User: The target is EthD, an ethyl tert-butyl ether degradation protein from Hirsutella. Its sequence is: MPAIVMITYARSPDLQFNHSHYYSTHMPLCNQKWAKYGFQSWDVVEMTEDSPYALMCVMRWTSMEAYQKAMQEEGAEIMADIKNFTNVRPVALKGTVKEQWSAGK

The starting design, an 89-residue minibinder, is: SKKEKLARALLEILAKRADSLSPSQREEAMALIEWFEELFEDEIEVYRRRLKEREESGKGDPKEIDRLLEKVEDKFMESFATQFEKFLQ

Where do they meet?

Advisor: The site is mainly a helical stretch of the target from Met64 to Lys83, together with Arg89 in a loop and Lys94 and Thr96 on a strand. The binder faces it with helices 2 and 3. All structures and effects on binding here are computed, reflecting a prediction model's assessment of the interface rather than measurements.

User: Binder Glu43, in helix 2, rests against target Gln68 and Gln72 and hydrogen-bonds to the latter. Does Glu43Tyr gain or lose affinity?

Advisor: It loses a great deal of predicted affinity, and the starting design remains the parent sequence. The variant cannot be placed reliably on the target. Possibly the bulky ring is a poor replacement for a carboxylate that accepts a hydrogen bond.

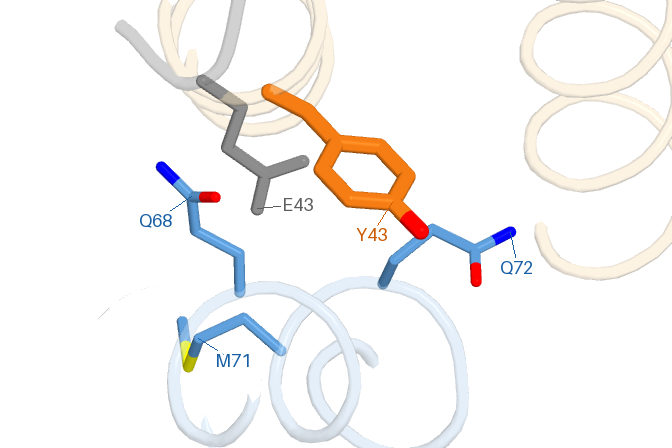
Glu43Tyr is shown with the old side chain in gray, the new one in orange, and target Gln68, Met71 and Gln72 in blue. These views use one predicted model apiece and draw its polar contacts as dashes; some don't hold up in repeat predictions, and the text doesn't count them.

User: Binder Ala31, in helix 2, has no consistent target contact. Would Ala31Asp be a gain or a loss for binding?

Advisor: A predicted gain, so Asp31 joins the parent sequence. The aspartate has no consistent partner either, and binder Leu32 and Phe36 lose their packing against target Met79. The contacts do not explain the improvement.

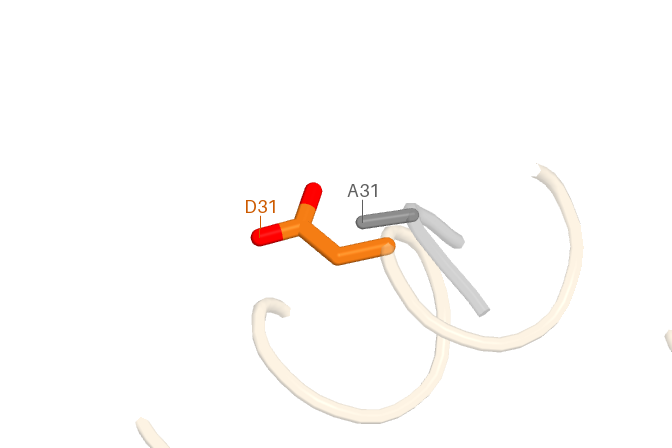
Ala31Asp is shown with no target residue near enough to draw.

User: With Asp31 in place, binder Glu43 still meets target Gln68 and Gln72. Is complex formation favoured or disfavoured by Glu43Tyr now?

Advisor: Disfavoured in the prediction. Tyr43 lies against target Gln68, Met71 and Gln72, but the hydrogen bond to Gln72 is gone. Extra packing apparently cannot replace glutamate's polar interaction.

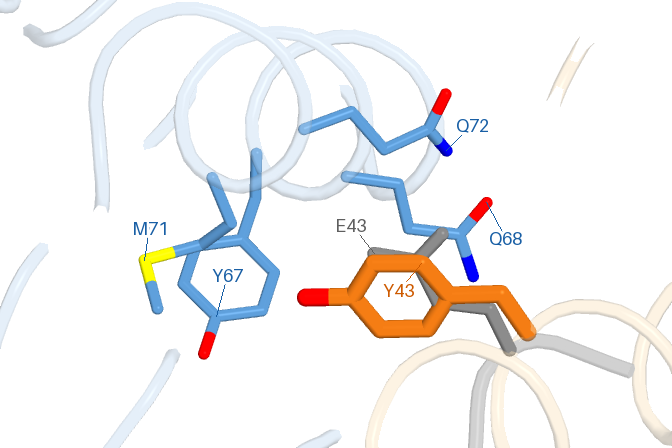
Glu43Tyr appears beside target Tyr67, Gln68, Met71 and Gln72.

User: Near binder Glu43 and its glutamine partners, binder Val46 grazes target Gln68, while Phe80 in helix 3 leans on target Gln72. True or false: combining Glu43Tyr, Val46Phe and Phe80Leu would boost affinity.

Advisor: False; predicted affinity goes down. Phe46 reaches target Met64, Glu65 and Gln68, and Leu80 still meets target Gln72, but Tyr43 keeps only target Gln68. Losing the glutamate may contribute again, though the substitutions are not separated here.

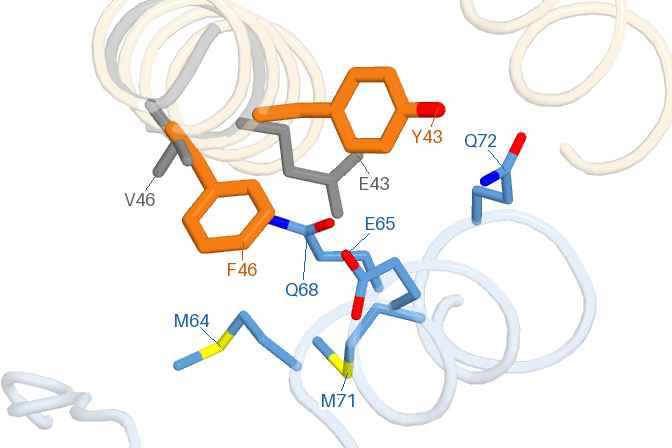
Glu43Tyr and Val46Phe are shown with target Met64, Glu65, Gln68, Met71 and Gln72.

User: Binder Gln83, in helix 3, hydrogen-bonds to the backbone of target Met71, Gln72, Glu74, Gly75 and Ala76. Describe how the Gln83Tyr variant binds.

Advisor: It is predicted to bind far more weakly than the parent sequence, with no dependable bound arrangement. A glutamine amide both donates and accepts hydrogen bonds in a small space, and a tyrosine ring probably cannot fit this backbone in the same way.

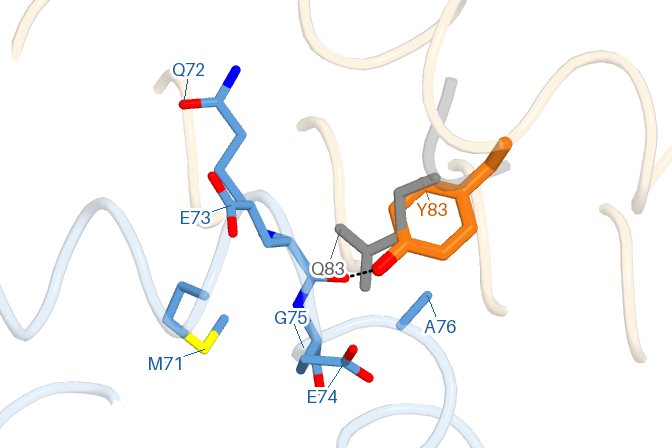
Gln83Tyr is shown against target residues Met71 through Ala76.

User: Binder Glu28 touches target Ala80 and forms a salt bridge with Lys83. Binder Trp35, also in helix 2, covers target Met79, Ile82, Arg89 and Pro90, and Phe87 in helix 3 covers target Ala76, Glu77 and Ala80. Any binding penalty from Glu28Asp, Trp35Met and Phe87Tyr together?

Advisor: Yes, a large predicted penalty. Asp28 touches target Lys83 without the salt bridge, Met35 keeps only target Met79 and Arg89, and Tyr87 only target Ala80. Binder Glu43 also shifts its hydrogen bond from target Gln72 to Gln68. The cost may be spread over these changes.

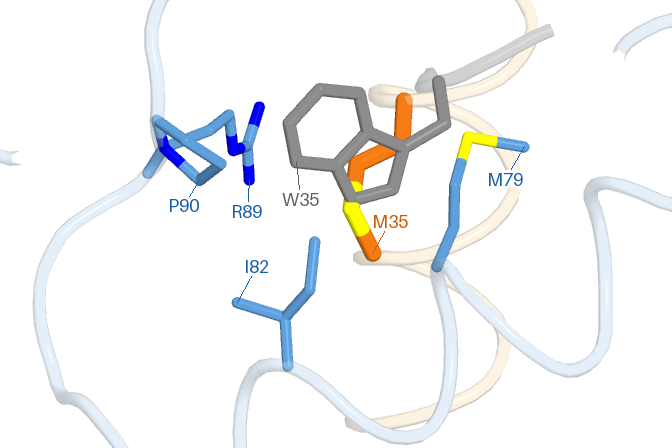
Trp35Met appears with target Met79, Ile82, Arg89 and Pro90.

User: Binder Glu38, in helix 2, forms a salt bridge with target Arg89. Does Glu38Asp gain or lose affinity?

Advisor: It loses predicted affinity. Asp38 keeps the bridge, but binder Gln83 loses its hydrogen bond to the backbone of target Glu74. Perhaps the shorter side chain reaches the arginine at some cost to the fit elsewhere.

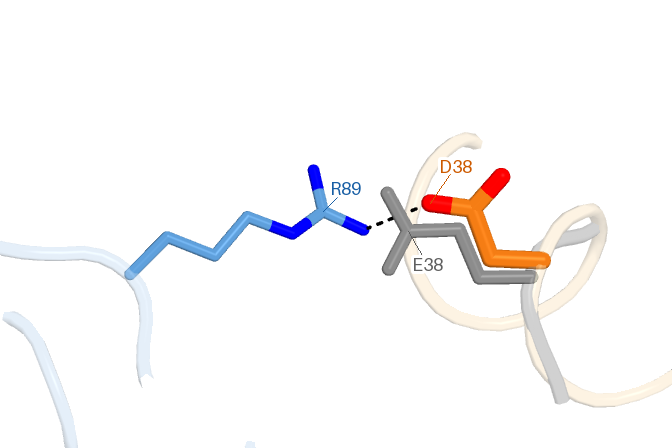
Glu38Asp is shown next to target Arg89.

User: Binder Leu39, in helix 2, sits against target Met71 and Met79. Would Leu39Val be a gain or a loss?

Advisor: Neither one, by prediction, and the parent sequence keeps leucine. Val39 reaches only target Met71, while binder Leu32 and Phe36 regain contact with target Met79. These hydrophobic neighbours may compensate for the smaller side chain.

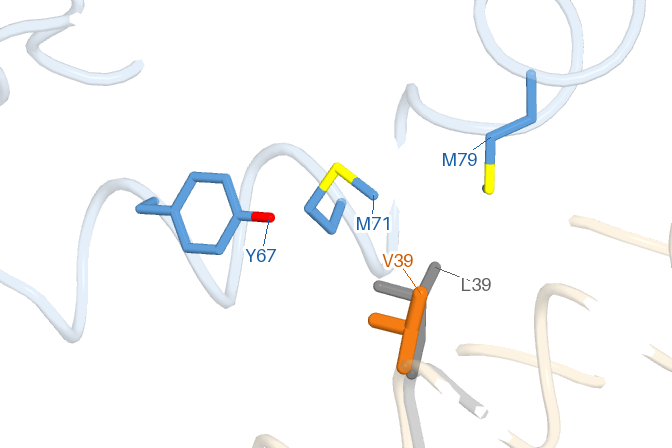
Leu39Val appears among target Tyr67, Met71 and Met79.

User: Binder Phe80 leans on target Gln72. Is complex formation favoured or disfavoured by Phe80Leu alone?

Advisor: Strongly disfavoured in the model. Leu80 has no lasting target contact, and binder Glu43 gives up its hydrogen bond to target Gln72, replacing binder Asp42 as the salt-bridge partner of target Lys94. The broad ring probably supports this polar arrangement better than leucine does.

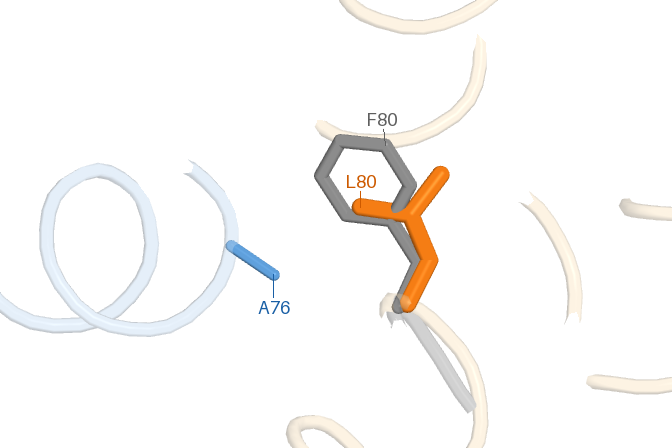
Phe80Leu is shown near target Ala76, with the old binder laid onto the new pose.

User: Binder Trp35 covers the patch around target Met79, while Lys71 and Glu73 in binder helix 3 have no regular target partners. True or false: Trp35Met with Lys71Glu and Glu73Val would boost affinity.

Advisor: False; predicted affinity stays about level, and none is carried forward. Met35 touches target Met79 and Arg89, and the other new residues stay unengaged. Flexible, hydrophobic methionine seems an adequate replacement here, although the accompanying substitutions could mask a cost.

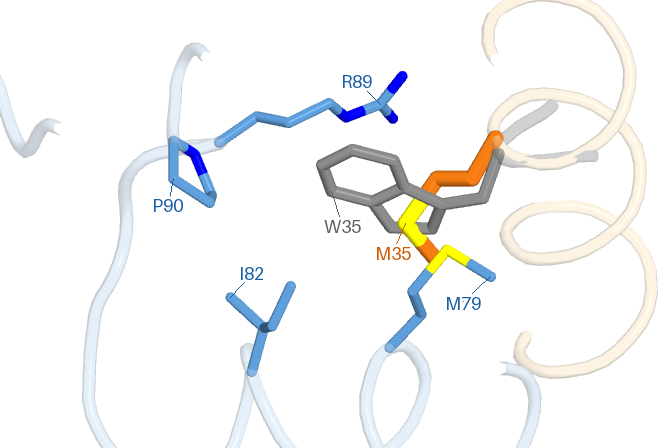
Trp35Met is drawn beside target Met79, Ile82, Arg89 and Pro90.

User: Binder Glu28 meets target Ala80 and Lys83, binder Phe36 meets target Ala76, and binder Val46 grazes target Gln68. How does a variant with Glu28Asp, Phe36Met and Val46Phe bind?

Advisor: Far more weakly than the parent sequence, according to the prediction. Asp28 keeps its salt bridge but leaves target Ala80, Met36 retains target Ala76, and Phe46 meets target Met64 and Gln68. Binder Glu43 again abandons target Gln72 for Lys94, displacing binder Asp42. That rearrangement may matter, but no single substitution can be blamed.

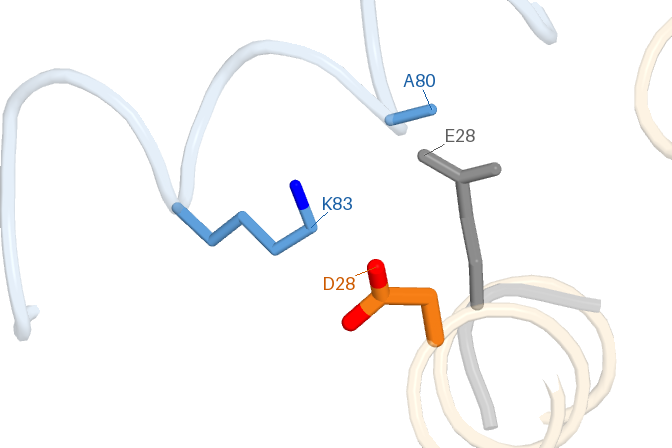
Glu28Asp is shown with target Ala80 and Lys83.

User: Binder Glu38 pairs with target Arg89, binder Phe80 meets target Gln72, and binder Gln83 holds the target backbone. Any penalty from Glu38Gln, Phe80Tyr and Gln83Glu?

Advisor: Yes, a severe computed penalty, with no trustworthy placement of the binder. Among the possible causes, Gln38 lacks the charge for a salt bridge, and a charged Glu83 cannot donate hydrogen bonds to backbone carbonyls.

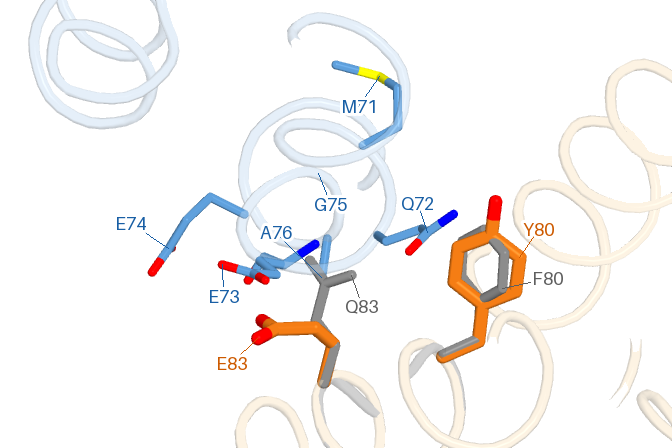
Gln83Glu and Phe80Tyr appear by target Met71 through Ala76, with the variant laid onto the earlier design's pose.

User: Binder Phe76, in helix 3, joins Phe80 against target Gln72, and binder Glu38 bridges to target Arg89. Does combining Glu38Gln, Phe76Gln and Phe80Leu gain or lose affinity?

Advisor: It loses predicted affinity heavily. Gln38 has no stable partner. Gln76 still meets target Gln72, but Leu80 only brushes it and binder Ser79 loses it. The missing salt bridge and looser packing plausibly both contribute, and Phe80Leu is already costly alone.

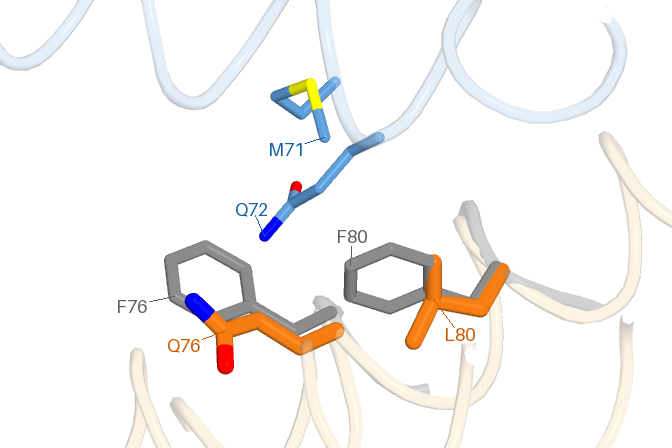
Phe76Gln and Phe80Leu are shown with target Met71 and Gln72.

User: Binder Glu28 pairs with target Lys83, binder Glu34 just brushes target Arg89, and binder Gln83 bonds to the target backbone. Would Glu28Gln, Glu34Asp and Gln83Arg be a gain or a loss?

Advisor: A large predicted loss, leaving the complex too uncertain to read contacts from. Arginine may be too long for the glutamine's niche, and Gln28 removes a charge, but their shares are unknown.

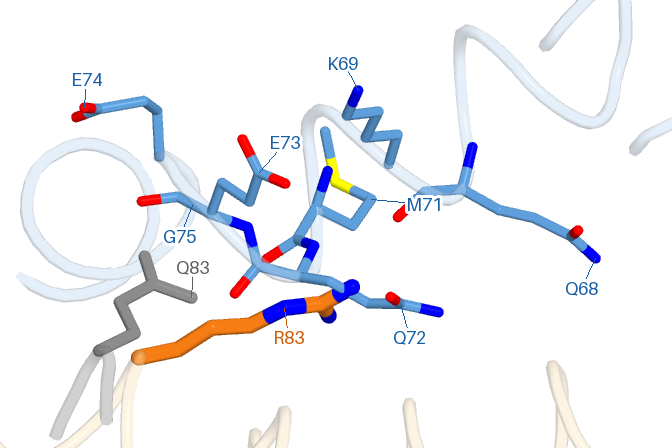
Gln83Arg appears near target Gln68, Lys69 and Met71 through Gly75, with the variant laid onto the earlier design's pose.

User: In binder helix 2, Trp35 and Leu39 both touch target Met79, while Arg49 has no persistent contact. Is complex formation favoured or disfavoured by Trp35Met, Leu39Pro and Arg49Gly?

Advisor: Heavily disfavoured, the model suggests, and no reliable complex emerges. Proline lacks the backbone hydrogen that a helix needs and glycine adds flexibility, so helix 2 may be destabilised.

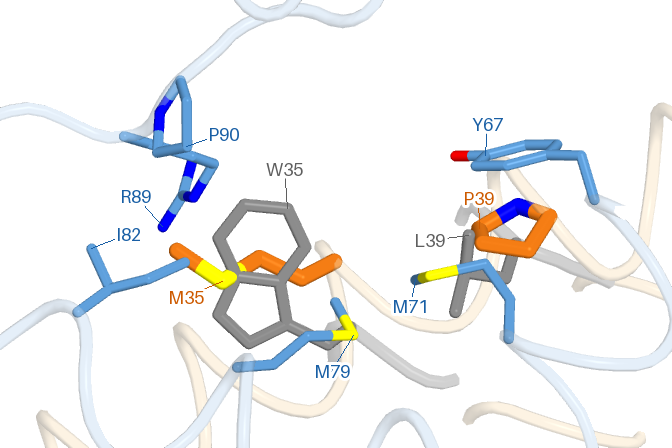
Trp35Met and Leu39Pro are shown with target Tyr67, Met71, Met79, Ile82, Arg89 and Pro90.

User: Binder Trp35 covers the target's Met79 patch, binder Glu43 bonds to target Gln72, and binder Tyr47 skims target Gln68. True or false: Trp35Met, Glu43Phe and Tyr47Leu would boost affinity.

Advisor: False; expected affinity drops sharply, and the binder's position is unresolved. Phenylalanine cannot make glutamate's hydrogen bond, which fits the tyrosine results, though this variant does not isolate that effect.

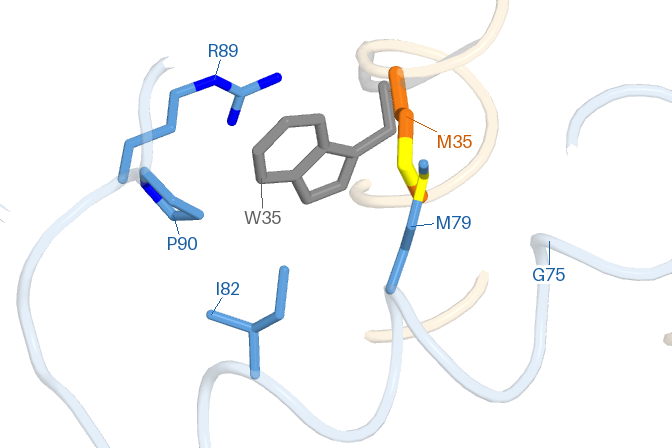
Trp35Met appears by target Gly75, Met79, Ile82, Arg89 and Pro90, with the variant laid onto the earlier design's pose.

User: Along binder helix 2, Trp35 covers that same patch, Val46 grazes target Gln68, and Arg50 has no steady partner in the parent sequence. Describe how a variant with Trp35Met, Val46Phe and Arg50Lys binds.

Advisor: It is predicted to bind more tightly, and it becomes the parent sequence. Met35 and binder Leu32 touch target Met79, Phe46 rests on target Met64, and Lys50 forms a salt bridge with target Glu65. Hydrophobic packing beside a charge pair may secure this end of the site. The credit belongs to the combination, since Trp35Met and Val46Phe also occur in losing variants.

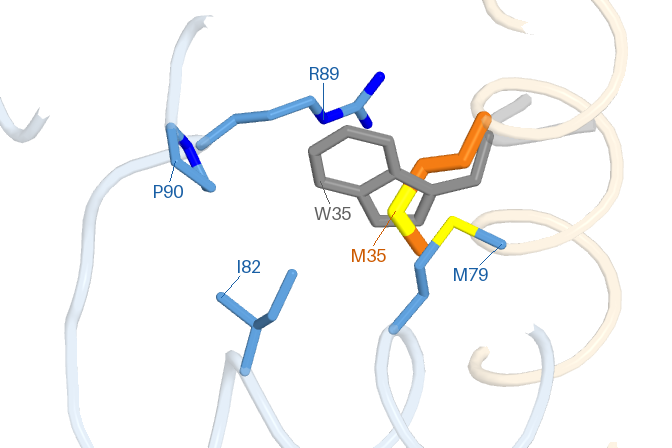
Trp35Met is shown facing target Met79, Ile82, Arg89 and Pro90.

User: Binder Glu43 still meets target Gln68 and Gln72, while binder Arg49 and Ala81 lack regular contacts. Any penalty from Glu43Tyr, Arg49Gly and Ala81Ile?

Advisor: Yes, a predicted penalty. Tyr43 lies against target Tyr67, Gln68 and Gln72 without the hydrogen bond, and binder Asp42 loses its packing against target Lys94. Gly49 and Ile81 stay unengaged. Losing the glutamate is again a likely cause, and glycine may also loosen the helix.

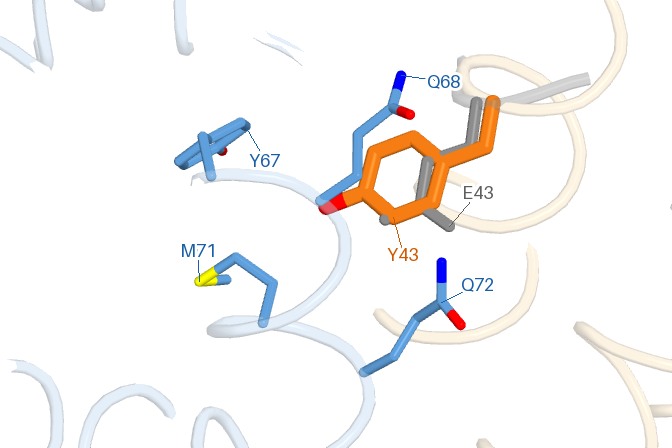
Glu43Tyr is drawn with target Tyr67, Gln68, Met71 and Gln72.

User: Which design comes out best?

Advisor: The best predicted design carries Ala31Asp, Trp35Met, Val46Phe and Arg50Lys, and its interface is modelled with confidence. Its sequence is: SKKEKLARALLEILAKRADSLSPSQREEAMDLIEMFEELFEDEIEFYRRKLKEREESGKGDPKEIDRLLEKVEDKFMESFATQFEKFLQ

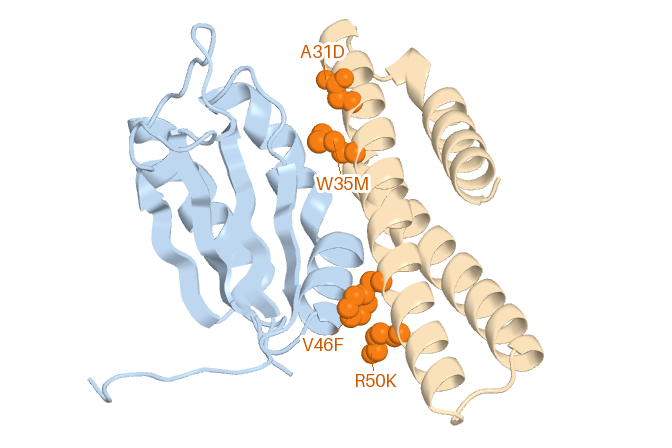
The whole final complex shows the target in pale blue and the binder in pale orange, with side chains that differ from the start as orange spheres.

User: What does this target want from a binder?

Advisor: The predictions favour a precise polar centre: glutamine at binder position 83 to hydrogen-bond with the target backbone, glutamate at 43 to bond with target Gln72, and phenylalanine at 80 to pack against that same residue. Single substitutions support each of these, as well as glutamate over aspartate at 38, opposite target Arg89.

Around the centre, the favoured design places hydrophobic side chains at binder positions 32, 35, 36, 39 and 87, over target Met71, Ala76, Met79 and Ala80, with some freedom of size at 35 and 39. Binder Glu28, Glu34 and Asp42 pair with target Lys83, Arg89 and Lys94, though none is tested alone. Binder Phe46 and Lys50, favoured together with Met35, extend the interface to target Met64 and Glu65, and binder Asp31 helps for no visible reason.

The predictions argue against aromatic rings at binder position 43, leucine at 80, replacing Gln83 and, probably, helix-breaking residues in helix 2. They do not reward extra packing that costs a well-placed hydrogen bond.